# Minibinder variants against a bacterial adenine phosphoribosyltransferase

The binder covered a patch of bacterial adenine phosphoribosyltransferase formed by two helical segments and their adjoining loops. This surface combined aliphatic and aromatic side chains with charged residues and exposed backbone.

Target sequence: MLLEEVYNNAQIVYSGRHLTTVNEFTDQLPALRPELLIEVAYRIIKTMDLTIDKIVTEEDKGAPLATAISIFTGIPLAMARWYPYSLDDITTHKVNLQSEYFEGSLYLNGICHGDRVAIIDDTLSTGGTAISLVESIRHFGGEVTGIFCAVEKVQQNGRNHVLEKTGITVNSTLKISIDKNKVTIVKE

Starting minibinder, 94 residues: SRLLELLRQARNAKTPDEAVALAEEAVTIAQREKIKFSEDARDELVAAARKHAKEASLEVKSKLVRLAAAIDRNNGNEDNSFAVEVIRILFVDN

Computed backbone of the complex, before any changes:
């Protein structure tokens, strides 16, 4: 599994008080190989409901994976942004969010009432991003049919946080635990 | 069988659009009549996808992928394994 090899060899760094990785898949260090991206895309597509209307991802690390899946499946892609942008004469879909994981605004275009939507992202940590995306999609009258992440960092309990706040179980292709000396692949 | 014959016609189609139309008909019949697709029938769709991979528009490719996923669901498959096989043929192996 190419993704496992990437994480087994990943550089471990601190981001604040938490350990994280720097690697090919999330940071393009080295540049992201098409075969790695395709392998992860195939794994997610295998479990997705392909009769849905839209794929939603967020800027920026989720965008390569979500783009590949959009191309392979023909499902349209929308991307949520964390910074304001406005276009004259076009409705900007701003969502004000307040929770223990996030307070601020999310900007999401392209979701219509009644849309069935899959969320695709690179990494699940605390679950705050996924919860915010679900809330934003539901704000516009959309239904979230699934949440898919390439990698789940099990130590931050994001799976349970997302389930508790949204009722949705996240699907991940690889589960990891990070210690200061190594990344461990979690088998279940 | 009727599904196999339609997919054989899809394989022999001269254009990607004709192949899609025949495969759409097969899926519609299978869903309506609750008939599963045989391995031979799926092999015919694979052959049709391979034949048209370089010439098919993105819209045609997307339809073939969705039809393959519908076949997975119609047959009670655990996942989209057939859809992924068709994606590989249409986008990677051609």
């Amino acid at each position: 599994m190419l993704l496992e090899e990437v994480y087994n060899n990943a550089q471990i760094v601190y981001s604040g008080r938490h350990l994280t990785t720097v690697n090919e898949f999330t940071d393009q260090l080295p540049a992201l190989r098409p075969e790695l991206l395709i392998e992860v895309a195939y794994r997610i597509i295998k479990t997705m409901d392909l009769t849905i209307d839209k794929i939603v991802t967020e800027e920026d690390k989720g965008a390569p994976l979500a783009t590949a899946i959009s191309i392979f499946t023909g499902i349209p892609l929308a991307m949520a942004r964390w910074y304001p942008y406005s276009l004259d004469d076009i409705t900007t879909h701003k969502v004000n969010l307040q929770s223990e994981y996030f307070e601020g605004s999310l900007y999401l275009n392209g979701i219509c009432h009644g849309d069935r939507v899959a969320i695709i992202d690179d990494t699940l940590s605390t679950g705050g991003t996924a919860i915010s995306l679900v809330e934003s999609i539901r704000h516009f009258g959309g239904e979230v049919t699934g949440i898919f992440c390439a990698v789940e960092k099990v130590q931050q309990n994001g799976r349970n946080h997302v389930l508790e706040k949204t009722g949705i179980t996240v699907n991940s292709t690889l589960k990891i635990s990070i210690d200061k000396n190594k990344v461990t692949i979690v088998k279940e | 069988s009727r599904l196999l014959e339609l997919l054989r016609q899809a394989r022999n189609a001269k254009t990607p659009d004709e192949a899609v139309a025949l495969a759409e008909e097969a899926v519609t019949i299978a869903q309506r009549e609750k008939i599963k697709f045989s391995e031979d029938a799926r092999d015919e769709l694979v052959a049709a996808a391979r034949k048209h991979a370089k010439e098919a528009s993105l819209e045609v490719k997307s339809k073939l992928v969705r039809l393959a996923a519908a076949i997975d669901r119609n047959n009670g498959n655990e996942d989209n394994s057939f859809a992924v096989e068709v994606i590989r043929i249409l986008f990677v192996d051609n």

All structures and binding outcomes described here were computed, and none was measured.

In the starting model, binder helix 5 supplied most of the interface. Its V84, I87, R88 and F91 lay along a stretch of the target comprising Y42, I45, K46, I71 and F72. Binder A69 on helix 4 touched target L50, and binder D79, in the loop between these helices, rested against target K46. Each variant was compared with the parent sequence, meaning the best design up to that point.

## N80D

N80D, on binder helix 5, made the modelled interaction much stronger. The asparagine had hydrogen-bonded to the backbone of target I45, K46 and M48 while lying against K46 and L50. The aspartate instead formed salt bridges with target R43 and K46 and packed against Y42, suggesting that a negative charge suited this basic patch.

The pose also shifted. Binder S62, V65 and R66 gained contacts with target T73, F72 and L50 respectively, while binder V84, I87 and R88 lost their respective packing against target K46, I45 and Y42. N80D was carried forward.

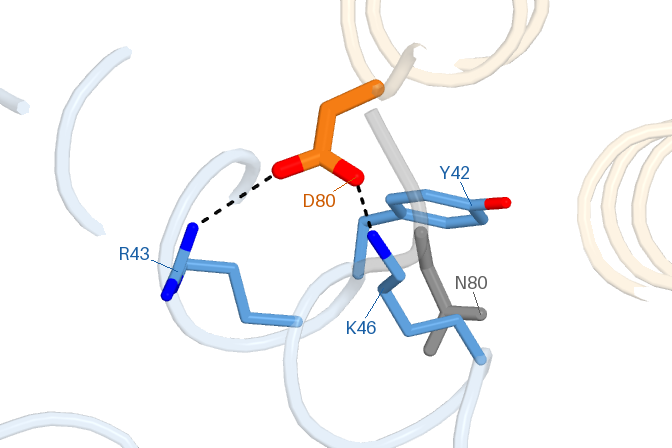
N80D with target Y42, R43 and K46, the old binder laid onto the new pose; close-ups show the old side chain in gray, the new one in orange and target residues in blue. The close-ups each come from a single predicted structure, whose polar contacts are dashed; the discussion ignores those that don't recur across predictions.

## D72M

The calculation strongly disfavored D72M on binder helix 4. The aspartate had packed against and hydrogen-bonded to target Y42, and had formed a salt bridge with target K46. Methionine, uncharged and a poor hydrogen-bond partner, only grazed Y42. Binder N77 also lost its backbone hydrogen bond and packing with target K46. The parent sequence kept D72.

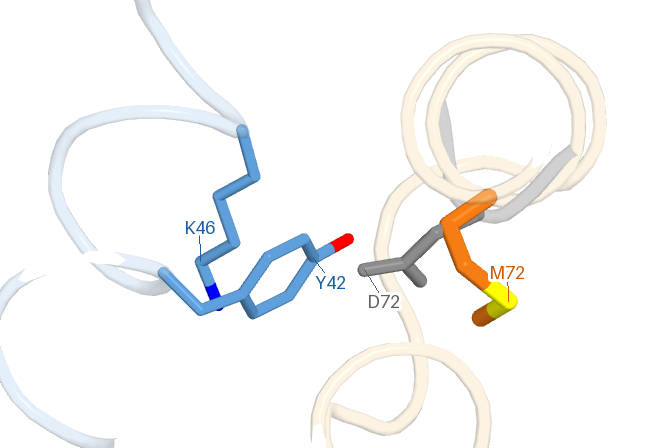
D72M with target Y42 and K46.

## D80S

D80S was predicted to be very harmful and was dropped. Serine still lay against target Y42, but its short, neutral side chain could not form the salt bridges with R43 and K46. Binder D72 and N77 also lost contacts with target K46, and binder V84 traded target Y42 for I38. The result supported a role for negative charge at position 80.

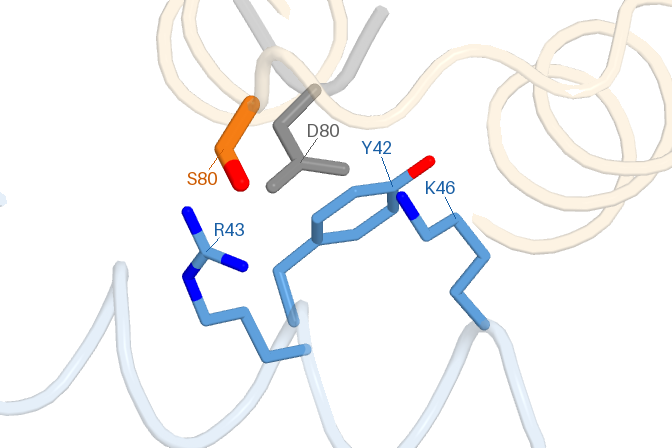
D80S with target Y42, R43 and K46.

## I87W

With I87W on binder helix 5, the modelled interaction became far weaker. Isoleucine had fitted among target I38, Y42 and F72, whereas the tryptophan variant could not be placed reliably on the target. The indole ring was probably too large for this hydrophobic site, and I87 was retained.

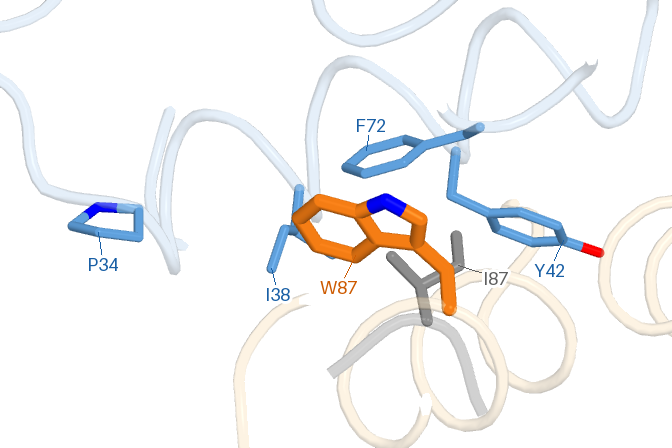
I87W laid onto the earlier design's pose, with target P34, I38, Y42 and F72.

## R88K

R88K, also on helix 5, was predicted to be harmless but brought no gain. Arginine and lysine each only brushed target I38, so exchanging these long, basic side chains presumably altered little at the interface. The parent sequence was unchanged.

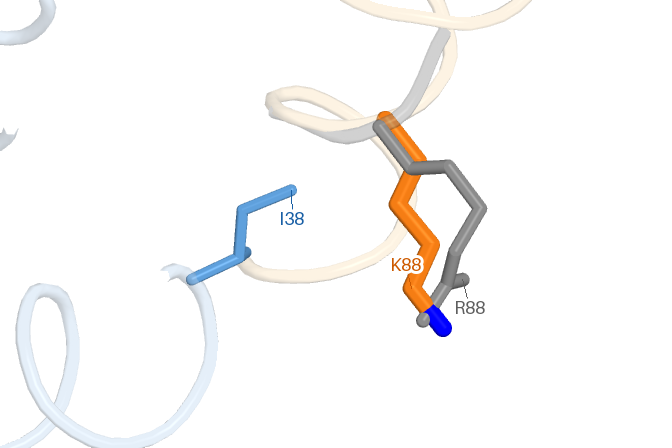
R88K with target I38.

## F91I

F91I on helix 5 was heavily disfavored by the calculation. Phenylalanine had spanned target I71 and F72, but isoleucine reached only F72. Farther away, target K46 lost its salt bridge with binder D72 and its backbone hydrogen bond with binder N77. Hydrophobicity alone seemed insufficient without the reach of the ring, and F91 stayed.

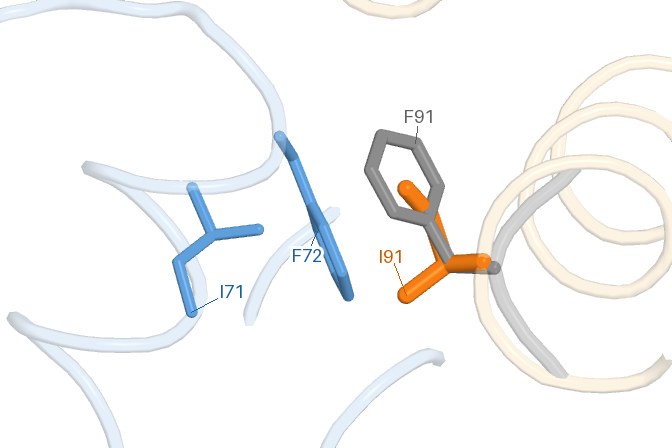
F91I with target I71 and F72.

## D72Y

D72Y greatly weakened the modelled interaction and was set aside. Aspartate had engaged target Y42 and K46, while tyrosine gave no dependable binding pose. As with methionine, a larger, neutral side chain appeared to be a poor replacement for the compact carboxylate.

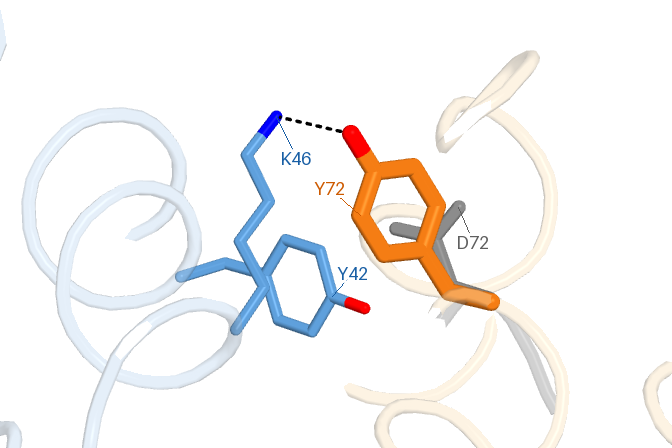
D72Y with target Y42 and K46.

## R66W

On binder helix 4, R66W was predicted to be very harmful. Arginine had lain against target L50 and hydrogen-bonded to the backbone of L50 and T73. With tryptophan, the position of the binder became uncertain, perhaps because the broad, rigid ring could not fit beside the target's loops. R66 remained in the parent sequence.

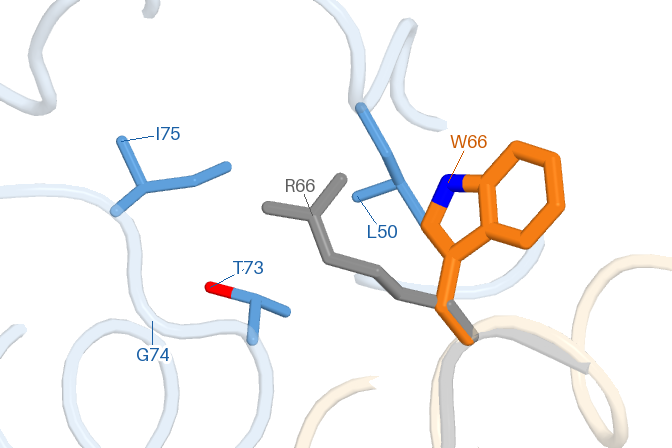
R66W laid onto the earlier design's pose, with target L50, T73, G74 and I75.

## G76E

The calculation favored G76E, in the binder loop between helices 4 and 5. Neither glycine nor glutamate made a persistent contact with the target. Elsewhere, binder V84 gained packing against target I38, while target K46 lost its salt bridge with binder D72 and its packing with binder N77.

These contacts did not clearly explain the gain. Glutamate may have restrained the loop or complemented the positive charge on this part of the target. The parent sequence became N80D+G76E.

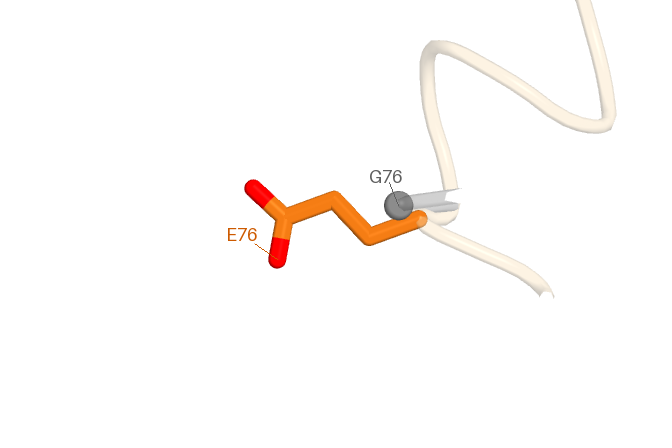
G76E, with no target residue close enough to be drawn.

## E78W

E78W, in the same loop, weakened the modelled interaction and was not kept. Both side chains made only glancing contact with target K46. That lysine regained its salt bridge with binder D72 but lost its backbone hydrogen bond with binder N77. A disturbed loop or the loss of negative charge could have been responsible.

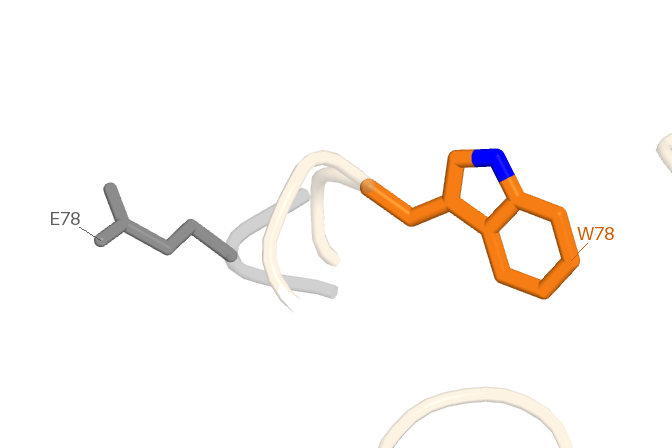
E78W, with the old binder laid onto the new pose and no target residue near enough to show.

## N77T

The loop substitution N77T left the modelled interaction about as strong as before. Threonine preserved the backbone hydrogen bond with target K46, which apparently did not depend on the asparagine side chain. The parent sequence kept N77.

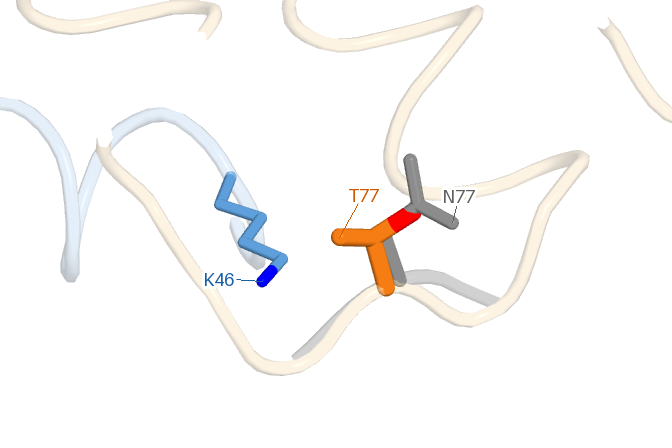
N77T with target K46.

## D80W

D80W was strongly disfavored by the calculation and was discarded. Aspartate had paired with target R43 and K46 and rested on Y42, whereas the tryptophan variant yielded no trustworthy pose. Because the small serine had also fared badly, lost charge was a plausible shared cause, with bulk a possible further penalty.

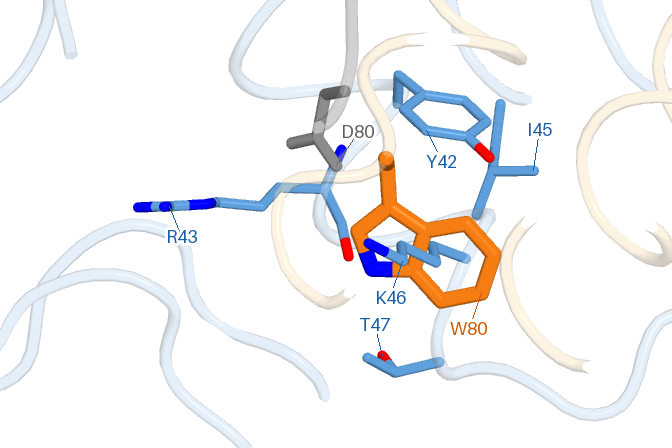
D80W laid onto the earlier design's pose, with target Y42, R43, I45, K46 and T47.

## A83G

A83G on binder helix 5 was predicted to be helpful. Alanine had packed against target Y42, which glycine scarcely reached. However, binder A68 and E78 gained backbone hydrogen bonds with target Y42 and K46 respectively, and binder A69 gained packing against target I45.

Glycine usually destabilizes a helix, but removing the methyl group may have let the surrounding binder settle closer around target Y42. The parent sequence became N80D+G76E+A83G.

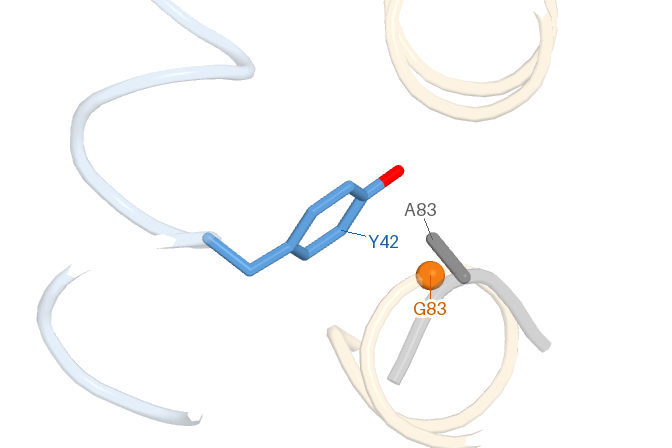
A83G with target Y42.

## R66V

The calculation was essentially indifferent to R66V, which was not adopted. Valine gave up arginine's hydrogen bonds to the backbone of target L50 and T73 but packed against both residues. That packing may have compensated, or the bonds may have contributed little.

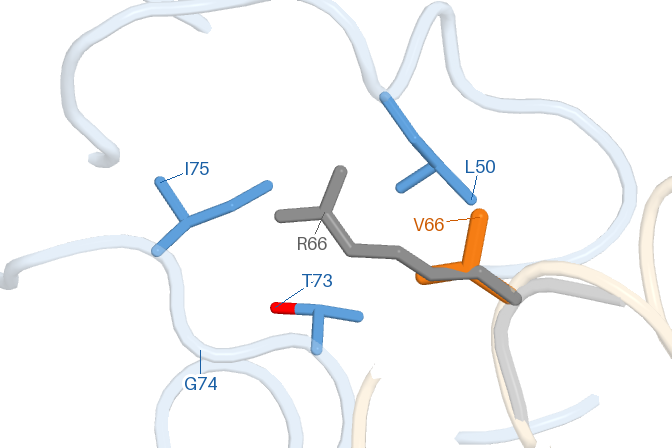
R66V with target L50, T73, G74 and I75.

## D79V

The modelled interaction got weaker with D79V in the binder loop. Aspartate and valine both had only marginal contact with target K46, so the contacts offered no explanation. Lost negative charge or altered loop geometry were possible causes. D79 was retained.

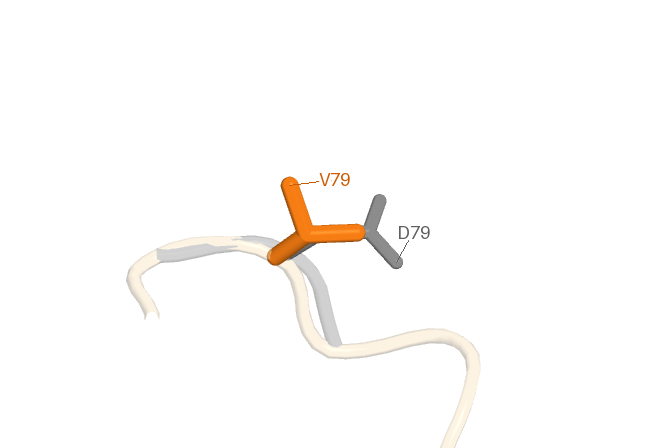
D79V, with no target residue close enough to be drawn.

## R66Q

R66Q was predicted to be harmless, though no better than the parent sequence. Glutamine kept the packing against target L50 and the hydrogen bond to the T73 backbone, losing the bond to L50. Like valine, it suggested that position 66 did not require a positive charge. The substitution was not carried forward.

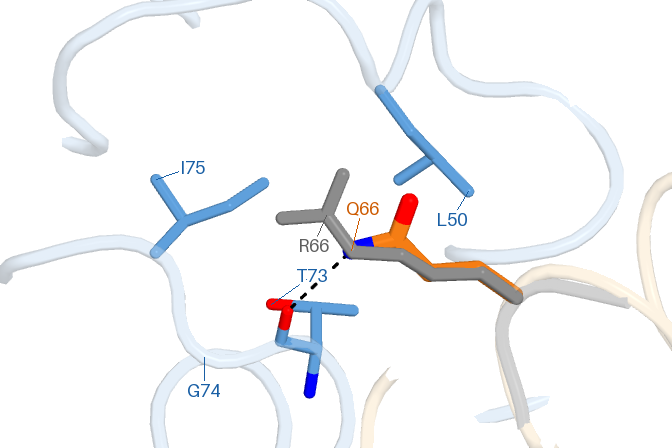
R66Q with target L50, T73, G74 and I75.

## D79W

The calculation disfavored D79W. Tryptophan made a backbone hydrogen bond with target K46, which aspartate had only skimmed, so the contacts did not account for the decline. Taken with D79V, the result suggested that this loop position preferred aspartate to a hydrophobic residue. The parent sequence stayed as it was.

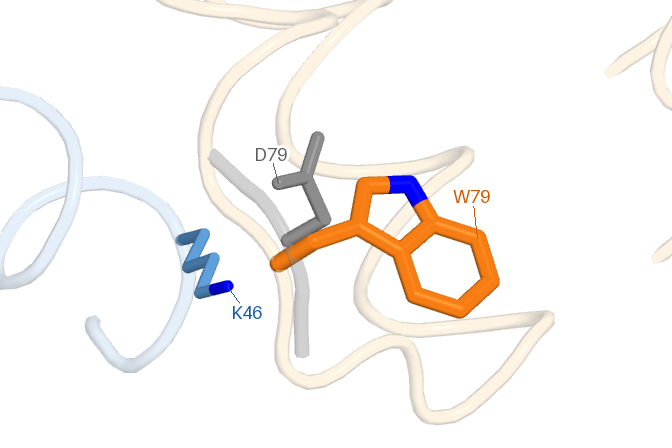
D79W with target K46.

## G76E+N80D+A83G

The best design overall was G76E+N80D+A83G. Its modelled interaction was far stronger than that of the starting design, and its interface was predicted with confidence.

Final sequence: SRLLELLRQARNAKTPDEAVALAEEAVTIAQREKIKFSEDARDELVAAARKHAKEASLEVKSKLVRLAAAIDRNNENEDDSFGVEVIRILFVDN

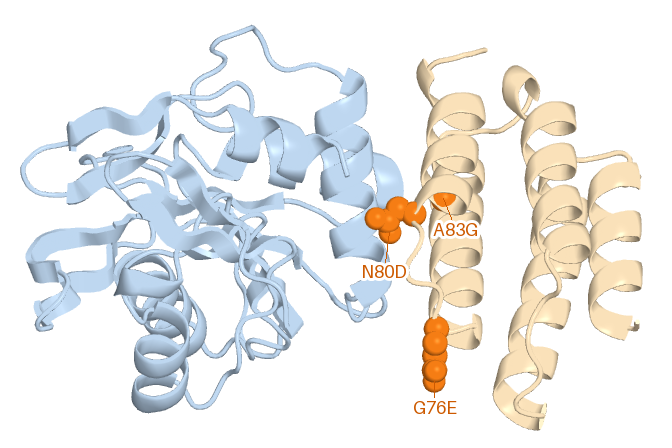
The whole final complex, with the target in pale blue, the binder in pale orange and the side chains that differ from the start (G76E+N80D+A83G) as orange spheres.

## What the predictions favored against this target

At the basic patch of target R43 and K46, the predictions favored aspartate at binder position 80 far above asparagine, serine or tryptophan. They also favored aspartate at binder position 72, hydrogen-bonded to target Y42, over methionine or tyrosine. Its salt bridge with target K46 appeared dispensable, being absent from the best design.

The hydrophobic surface was best served by binder I87 against target I38, Y42 and F72, and by binder F91 against target I71 and F72. Size and shape seemed to matter, since tryptophan at 87 and isoleucine at 91 were both strongly disfavored. At binder position 83, facing target Y42, glycine was preferred to alanine.

In the binder loop, the predictions favored acidic residues at 76, 78 and 79, and argued against tryptophan at 78 and valine or tryptophan at 79. The binder had more freedom at 77, which accepted threonine, and at 88, which accepted lysine. Binder position 66 tolerated arginine, glutamine or valine, but bulky tryptophan was predicted to be very harmful there.